# A nanobody on the loops of a Branchiostoma RING-type domain

The surface covered by this nanobody was a largely nonpolar patch on a RING-type domain-containing protein from Branchiostoma, formed by two loops and the adjoining helix and strands. All structures and binding changes here came from computational modelling, and none was measured.

Target: MREDIYKDLECDYLAQVEDVLEHSSPKRHQGKQLQAIMTTFERENLTCCVHLGVFEKNPRLLPCLHHLCDDCLTALMRNSITFRCPLCMKKYMVPWKGVEAFNQDPRLMSLRNKLKQAMNRNRTTLRQLLNSALLPWV

Starting nanobody: QVQLVESGGGLVRPGGSLRLSCAASGSPISKYFMGWYRQAPGKQRELVARILRGGSTYYADSVKGRFTISRDNAKNAVYLQMNSLKPEDTAVYYCNADLYFDPDADYWGQGTQVTVSS

Here is the predicted structure of the unmutated complex.
């Protein structure tokens, strides 16, 4: 995937988070709305297309720019001298180093962390206001 | 074990639209990776679009933004919506179902002709 695709994805999801923080009323519904944004992000961007689970580690990037987890990539490479990307079917020679021949891509999990930070900023501010009212000394 | 029958092909002018259908029988498509391939005369068959069991999609660069693959597991069918058709889209279009890790589970339809011509 190209770098500008990641910037577009970042802008889209951060805008959704900011919209919920700005327009959600009553505020007790914010948590469900923010969780729905995170669930959608993980389902659409951090889910391995083979085993359908959310990536637990940074996924491996194939030269076709598609992502796979280590276990599924290992399984694709067993019992043959070649394998194909399950999404685009581009063929590759199985490398001697196995999965380690393919770089880990941190960008999607890094974006998840940015979303979590954005979701928590206003909660921290409210907690800070409550705490400063209770503990004015030291 | 899966039989695939394509329909919806035909002759259309440039800029037109067609919707291809792939009806499956013998097994639920929900367990398969589904795809559309095409083959023009004198060329190798090429992947056009693919939809995996979890709904992940892929499109060839030549058709991105113009074609949409979808699946309907309840009707046991896969579709290819083709918009803004060009003469270079002229080909026989094939529906495919596979399980990838099982080489015996790789099924193809007979194909449907799409012709884009003025």
């Amino acid at each position: 995937m190209r770098e500008d695709i990641y910037k577009d994805l970042e802008c889209d999801y951060l805008a959704q988070v900011e919209d919920v923080l700005e327009h959600s009323s009553p505020k007790r519904h914010q948590g469900k709305q923010l969780q729905a944004i995170m669930t959608t992000f993980e389902r659409e961007n951090l889910t391995c297309c083979v085993h359908l689970g959310v990536f637990e580690k940074n996924p491996r990037l194939l030269p076709c720019l598609h992502h796979l987890c280590d276990d599924c990539l290992t399984a694709l490479m067993r019992n043959s001298i070649t394998f194909r990307c399950p999404l685009c079917m581009k063929k590759y020679m199985v490398p001697w180093k196995g999965v380690e021949a393919f770089n880990q891509d941190p960008r999607l999990m890094s974006l998840r962390n940015k979303l979590k930070q954005a979701m928590n900023r206003n909660r921290t501010t409210l907690r800070q206001l409550l705490n400063s009212a209770l503990l004015p000394w030291v | 074990q899966v039989q695939l029958v394509e329909s919806g092909g035909g002759l259309v002018r440039p800029g037109g639209s067609l919707r291809l259908s792939c009806a499956a029988s013998g097994s639920p498509i929900s367990k398969y990776f589904m795809g559309w391939y095409r083959q023009a005369p004198g060329k190798q068959r090429e992947l056009v679009a693919r939809i995996l069991r979890g709904g992940s999609t892929y499109y060839a660069d030549s058709v991105k933004g113009r074609f949409t693959i979808s699946r309907d597991n309840a009707k046991n069918a896969v579709y290819l919506q083709m918009n803004s058709l060009k003469p270079e889209d002229t080909a026989v279009y094939y529906c495919n179902a596979d399980l990838y890790f099982d080489p015996d589970a790789d099924y193809w339809g007979q194909g449907t002709q799409v012709t884009v011509s003025s």

Residues are numbered sequentially along each chain, not by an antibody scheme. Every swap was in the binder, and each mutant was built on and compared with the incumbent, the best design up to that point.

## CDR2 and CDR3 around target Pro86

The first mutant combined R50W and Y100T. In CDR2, Arg50 had hydrogen-bonded to the backbone of target Pro86 and rested against Met89. In CDR3, Tyr100 had touched target Leu76 and Arg84 and hydrogen-bonded to the latter's backbone. Predicted affinity stood far below the incumbent's. No reliable pose emerged. Tryptophan probably could not reproduce arginine's reach to the backbone, though the two swaps could not be separated.

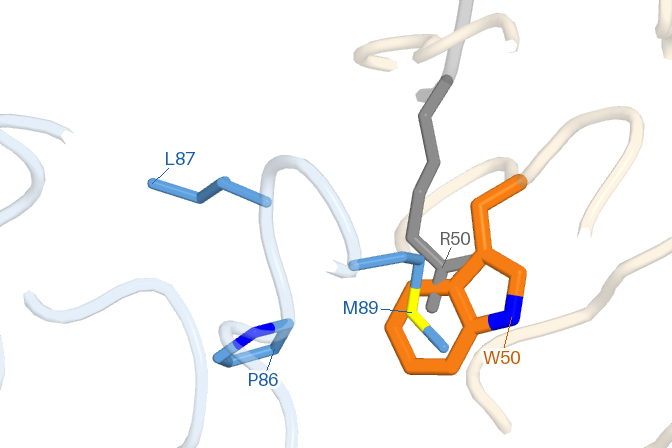
R50W beside target Pro86, Leu87 and Met89, with the old side chain gray, the new one orange and target residues blue. Here and below, any dashes link polar atoms that lie close in one sampled model; only those that persist from model to model count as bonds in the text.

R53K and Y100F came next, altering Tyr100 again along with CDR2's Arg53, which had hydrogen-bonded to the backbone of target Val50. They yielded a predicted binder about equivalent to the incumbent and were not kept. Lys53 made no lasting contact, while Phe100 lay against target Leu76, Arg84, Cys85, Pro86 and Met89. Both hydrogen bonds were gone, so either they mattered little or the broader packing compensated.

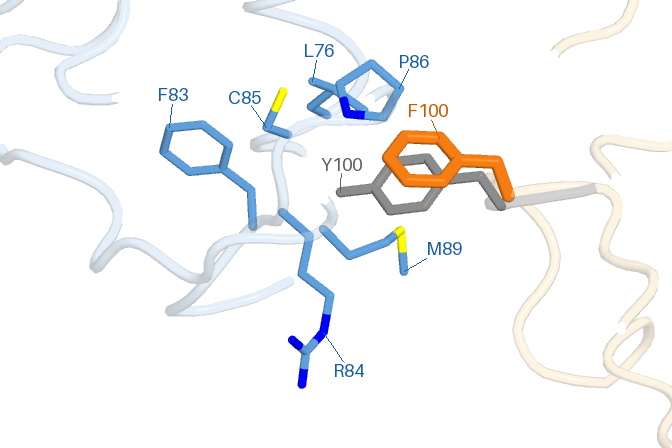
Y100F among target Leu76, Arg84, Pro86 and Met89.

## The CDR1 flank

I29F in CDR1 and D102N in CDR3 replaced two residues that had no sustained contact with the target. The computed comparison with the incumbent came out about even, and neither was retained. The new side chains also stayed clear of the target, which probably explained the indifference.

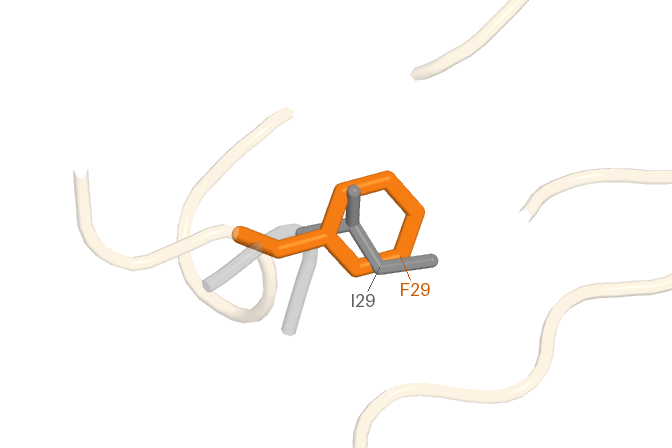
I29F, with no target residue near enough to draw.

F33K changed a CDR1 ring that had grazed target Pro86, and Y100Q removed the ring beside target Leu76 and Arg84. Modelled against the target, this mutant showed a large loss in affinity. It could not be placed with confidence. A charge near the nonpolar proline may have been costly, as may losing both rings at once.

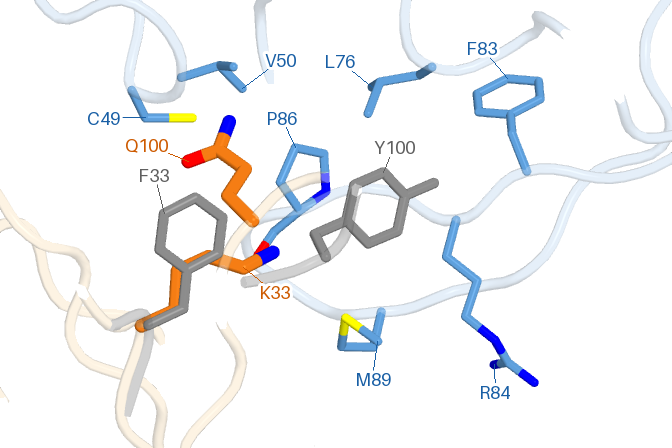
Y100Q and F33K laid onto the earlier pose, near target Val50, Leu76, Arg84 and Pro86.

## The nonpolar patch from target Val50 to Met89

R50L and Y100W revisited the binder's contacts with target Pro86 and Met89, and with Leu76 and Arg84, respectively. Expected affinity fell far below the incumbent's. The binding geometry was uncertain. Leucine's side chain cannot donate the hydrogen bond to Pro86, and tryptophan's bulk may have added a separate problem.

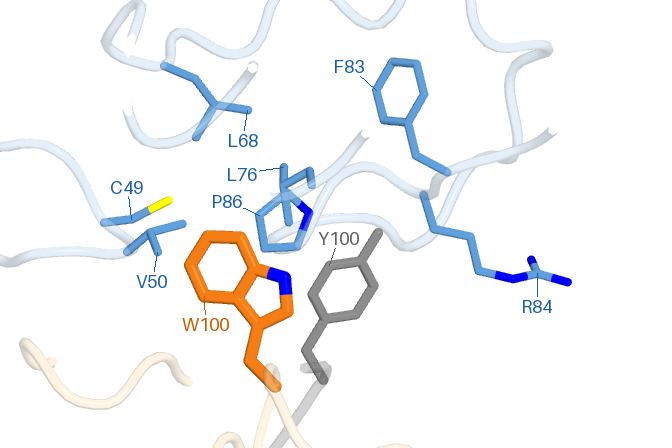
Y100W laid onto the earlier pose, near target Val50, Leu76, Arg84 and Pro86.

R50M again replaced the donor to target Pro86, now with F101I, at a CDR3 ring that had nestled against target Val50, Ala75 and Leu76. The pair gave a much looser predicted binder. No dependable complex was found. Methionine is long and flexible like arginine but lacks its donors, and branched isoleucine may have covered less of the patch than a flat ring.

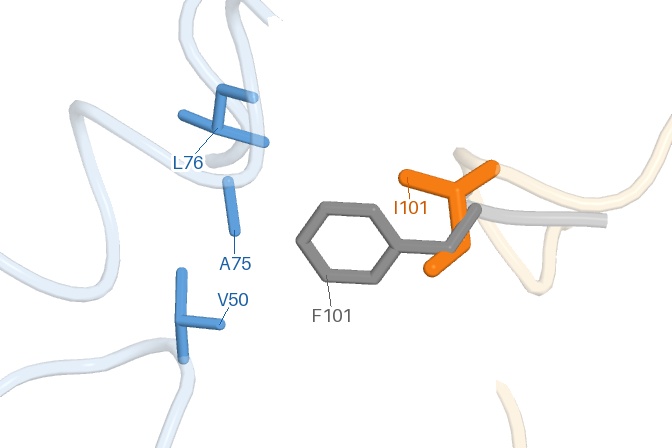
F101I laid onto the earlier pose, beside target Val50, Ala75 and Leu76.

L52F enlarged the binder leucine lying against target Cys49, Pro86 and Leu87, while F101L shrank the side chain on target Val50, Ala75 and Leu76. Against the incumbent, the prediction was far worse. The model settled on no convincing pose. Both positions remained hydrophobic, suggesting that shape mattered at one or both.

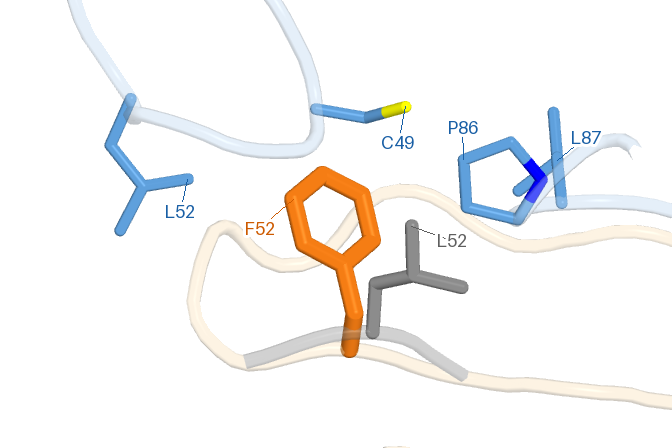
L52F laid onto the earlier pose, among target Cys49, Leu52, Pro86 and Leu87.

## The flanks of the CDR2 contact

G54S and Y58R both fell in CDR2. Gly54 had brushed target Leu52, and Tyr58 had lain across target His66, Leu87 and Cys88. The mutant registered a large computed loss in affinity. Its placement was unresolved. Arginine may have been a poor substitute for a ring on that surface, or serine may have strained a turn that suited glycine.

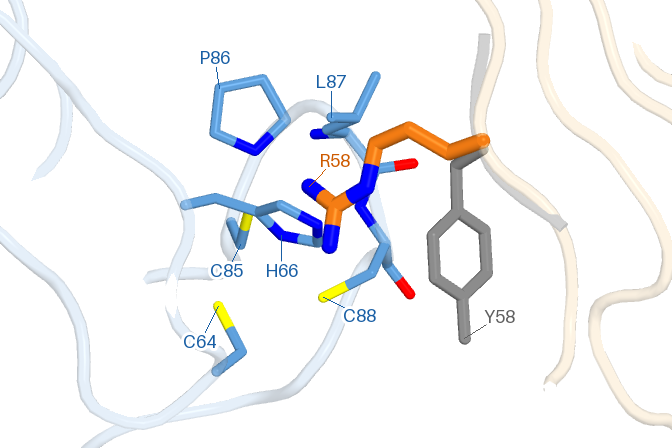
Y58R laid onto the earlier pose, near target His66, Leu87 and Cys88.

K31I changed a CDR1 residue with no stable target contact, and Y100N replaced the tyrosine on target Leu76 and Arg84. Predicted affinity stood roughly level with the incumbent's, and the swaps were dropped. Ile31 remained off the interface, while Asn100 touched target Leu76 and Pro86. Position 100 apparently could do without a ring, shifting suspicion toward the partner swaps in the earlier losses involving it.

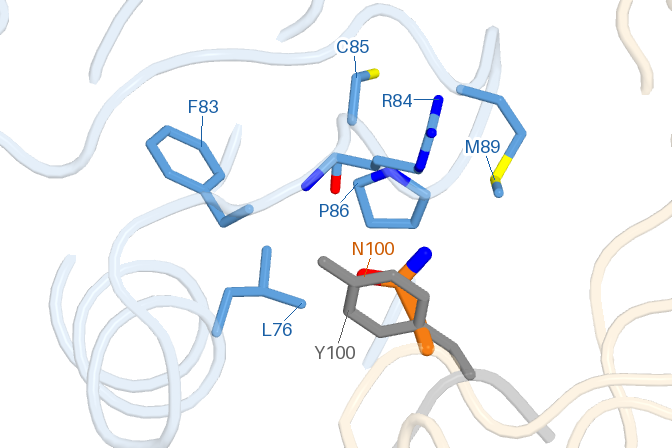
Y100N near target Leu76, Arg84, Pro86 and Met89.

R53I removed the donor to target Val50's backbone, and Y58N removed the ring over target His66, Leu87 and Cys88. Together they yielded a far weaker modelled binder. No trustworthy pose was obtained. Since the bond from position 53 had been lost before without evident cost, the missing ring at 58 was the likelier cause.

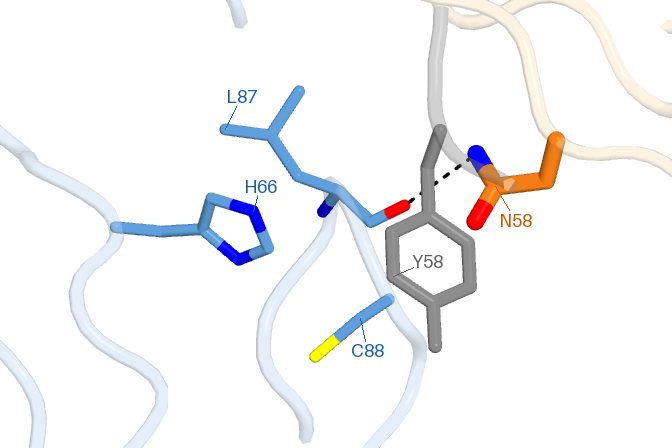
Y58N beside target His66, Leu87 and Cys88.

## The surface around target Val50

M34F changed a CDR1 residue without lasting target contact, and R53Y replaced the arginine bonded to target Val50's backbone. The predicted result was far better than the incumbent's, and this mutant took its place. Tyr53 kept a hydrogen bond to that backbone and added packing against target Val50 and Leu52. A polar group on a broad ring plausibly suited a spot where backbone lay beside nonpolar side chains. Phe34 stayed off the target, though an indirect contribution remained possible.

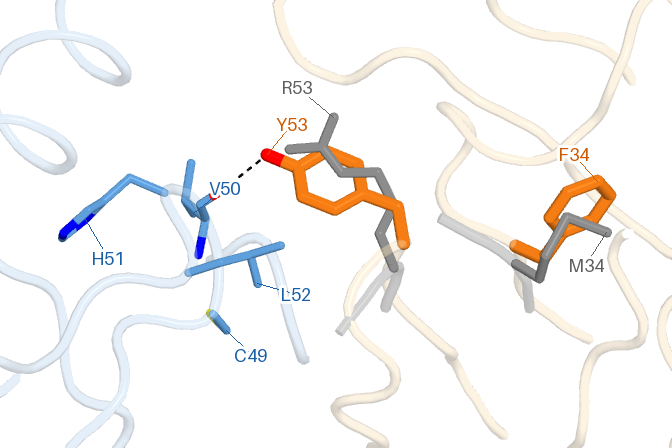
R53Y and M34F, with target Cys49, Val50, His51 and Leu52.

Y53R reversed the swap at target Val50 and Leu52, accompanied by T57Q at a CDR2 residue that had only skimmed target Leu87. Modelled against the target, the mutant lost affinity, so the incumbent stayed. Arg53 retained the backbone bond but not the packing, and Gln57 still only skimmed Leu87. With Phe34 still present, this supported a role for the tyrosine ring, although T57Q kept it from being a clean test.

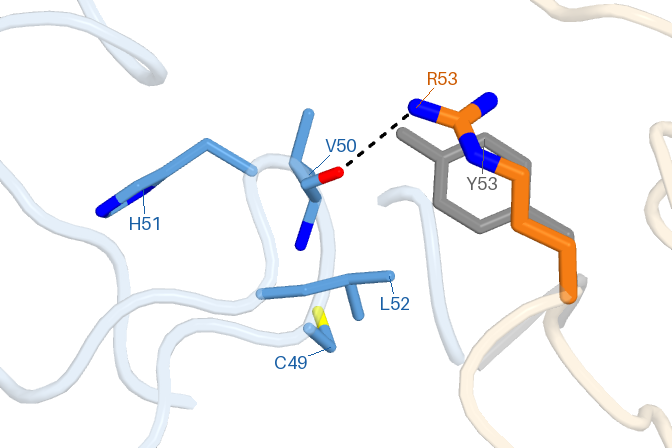
Y53R beside target Cys49, Val50, His51 and Leu52.

F33N replaced the ring at the fringe of target Pro86, and Y100F took the hydroxyl from the residue on target Leu76 and Arg84. Predicted affinity stood above the incumbent's, and both swaps were carried forward. Asn33 made no sustained contact, while Phe100 now lay against target Val50 and Pro86. The smaller residue at 33 may have let that ring settle differently. Y100F had earlier appeared in a level mutant, so it could not be credited alone.

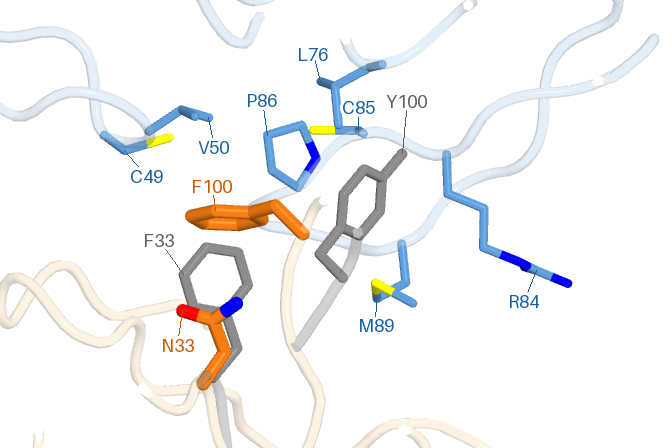
Y100F and F33N, near target Val50, Leu76, Pro86 and Met89.

R50V shortened the side chain reaching target Pro86 and Met89, and F101D changed the one covering target Val50, Ala75 and Leu76. The result was a much looser binder in the model. No credible pose was found. Valine's side chain could not make the hydrogen bond, and aspartate would have put a charge against nonpolar residues, so either could have been responsible.

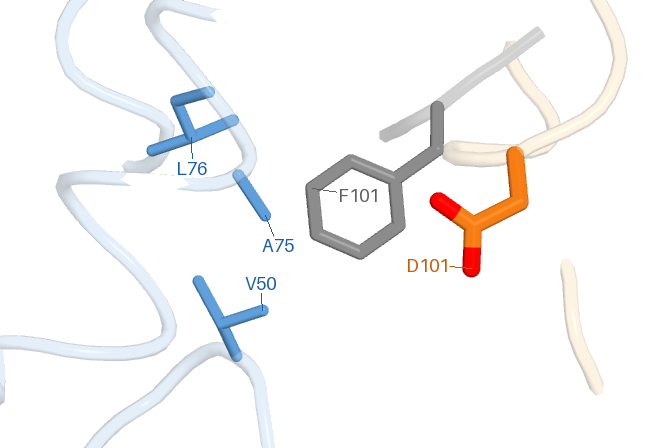
F101D laid onto the earlier pose, beside target Val50, Ala75 and Leu76.

Y53H and Y58K replaced the two CDR2 tyrosines, one on target Val50 and Leu52, the other on target His66, Leu87 and Cys88. The computed outcome was far worse than the incumbent's. The complex could not be modelled reliably. Histidine offered a smaller, more polar ring, but the loss also matched those of both earlier mutants lacking Tyr58.

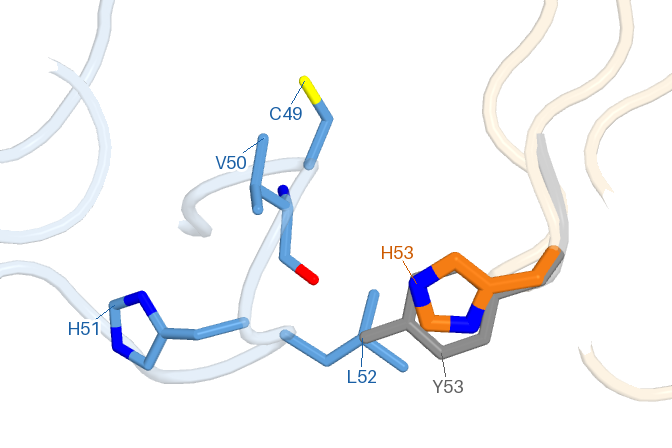
Y53H laid onto the earlier pose, beside target Cys49, Val50, His51 and Leu52.

## The whole interface

The best design carried F33N, M34F, R53Y and Y100F. Its interface was modelled with confidence, and it was predicted to bind far better than the starting nanobody.

Final nanobody: QVQLVESGGGLVRPGGSLRLSCAASGSPISKYNFGWYRQAPGKQRELVARILYGGSTYYADSVKGRFTISRDNAKNAVYLQMNSLKPEDTAVYYCNADLFFDPDADYWGQGTQVTVSS

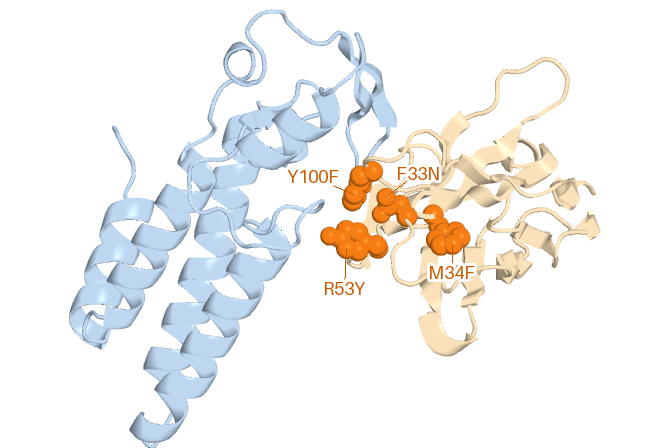
The final complex, with the target pale blue, the binder pale orange and side chains differing from the start as orange spheres.

The predictions favored nonpolar packing combined with hydrogen bonds to exposed target backbone. On the binder, that meant Arg50 reaching the backbone of target Pro86, Tyr58 across target His66, Leu87 and Cys88, and Phe101 over target Val50, Ala75 and Leu76. Every mutant that changed one of these three fared far worse, though each also carried a second swap. Binder Leu52, against target Cys49, Pro86 and Leu87, was challenged only once, and framework Leu47, against target Cys88 and Met89, was never varied.

At position 53 the predictions favored tyrosine, which could both bond to target Val50's backbone and cover nearby nonpolar side chains. Position 100 was more permissive, with phenylalanine favored in the company of Asn33. The swaps to avoid, on this computed evidence, were hydrophobic replacements for Arg50, charged or small polar residues at 58, and aliphatic or acidic residues at 101, with more tentative warnings against lysine at 33 and added bulk at 52.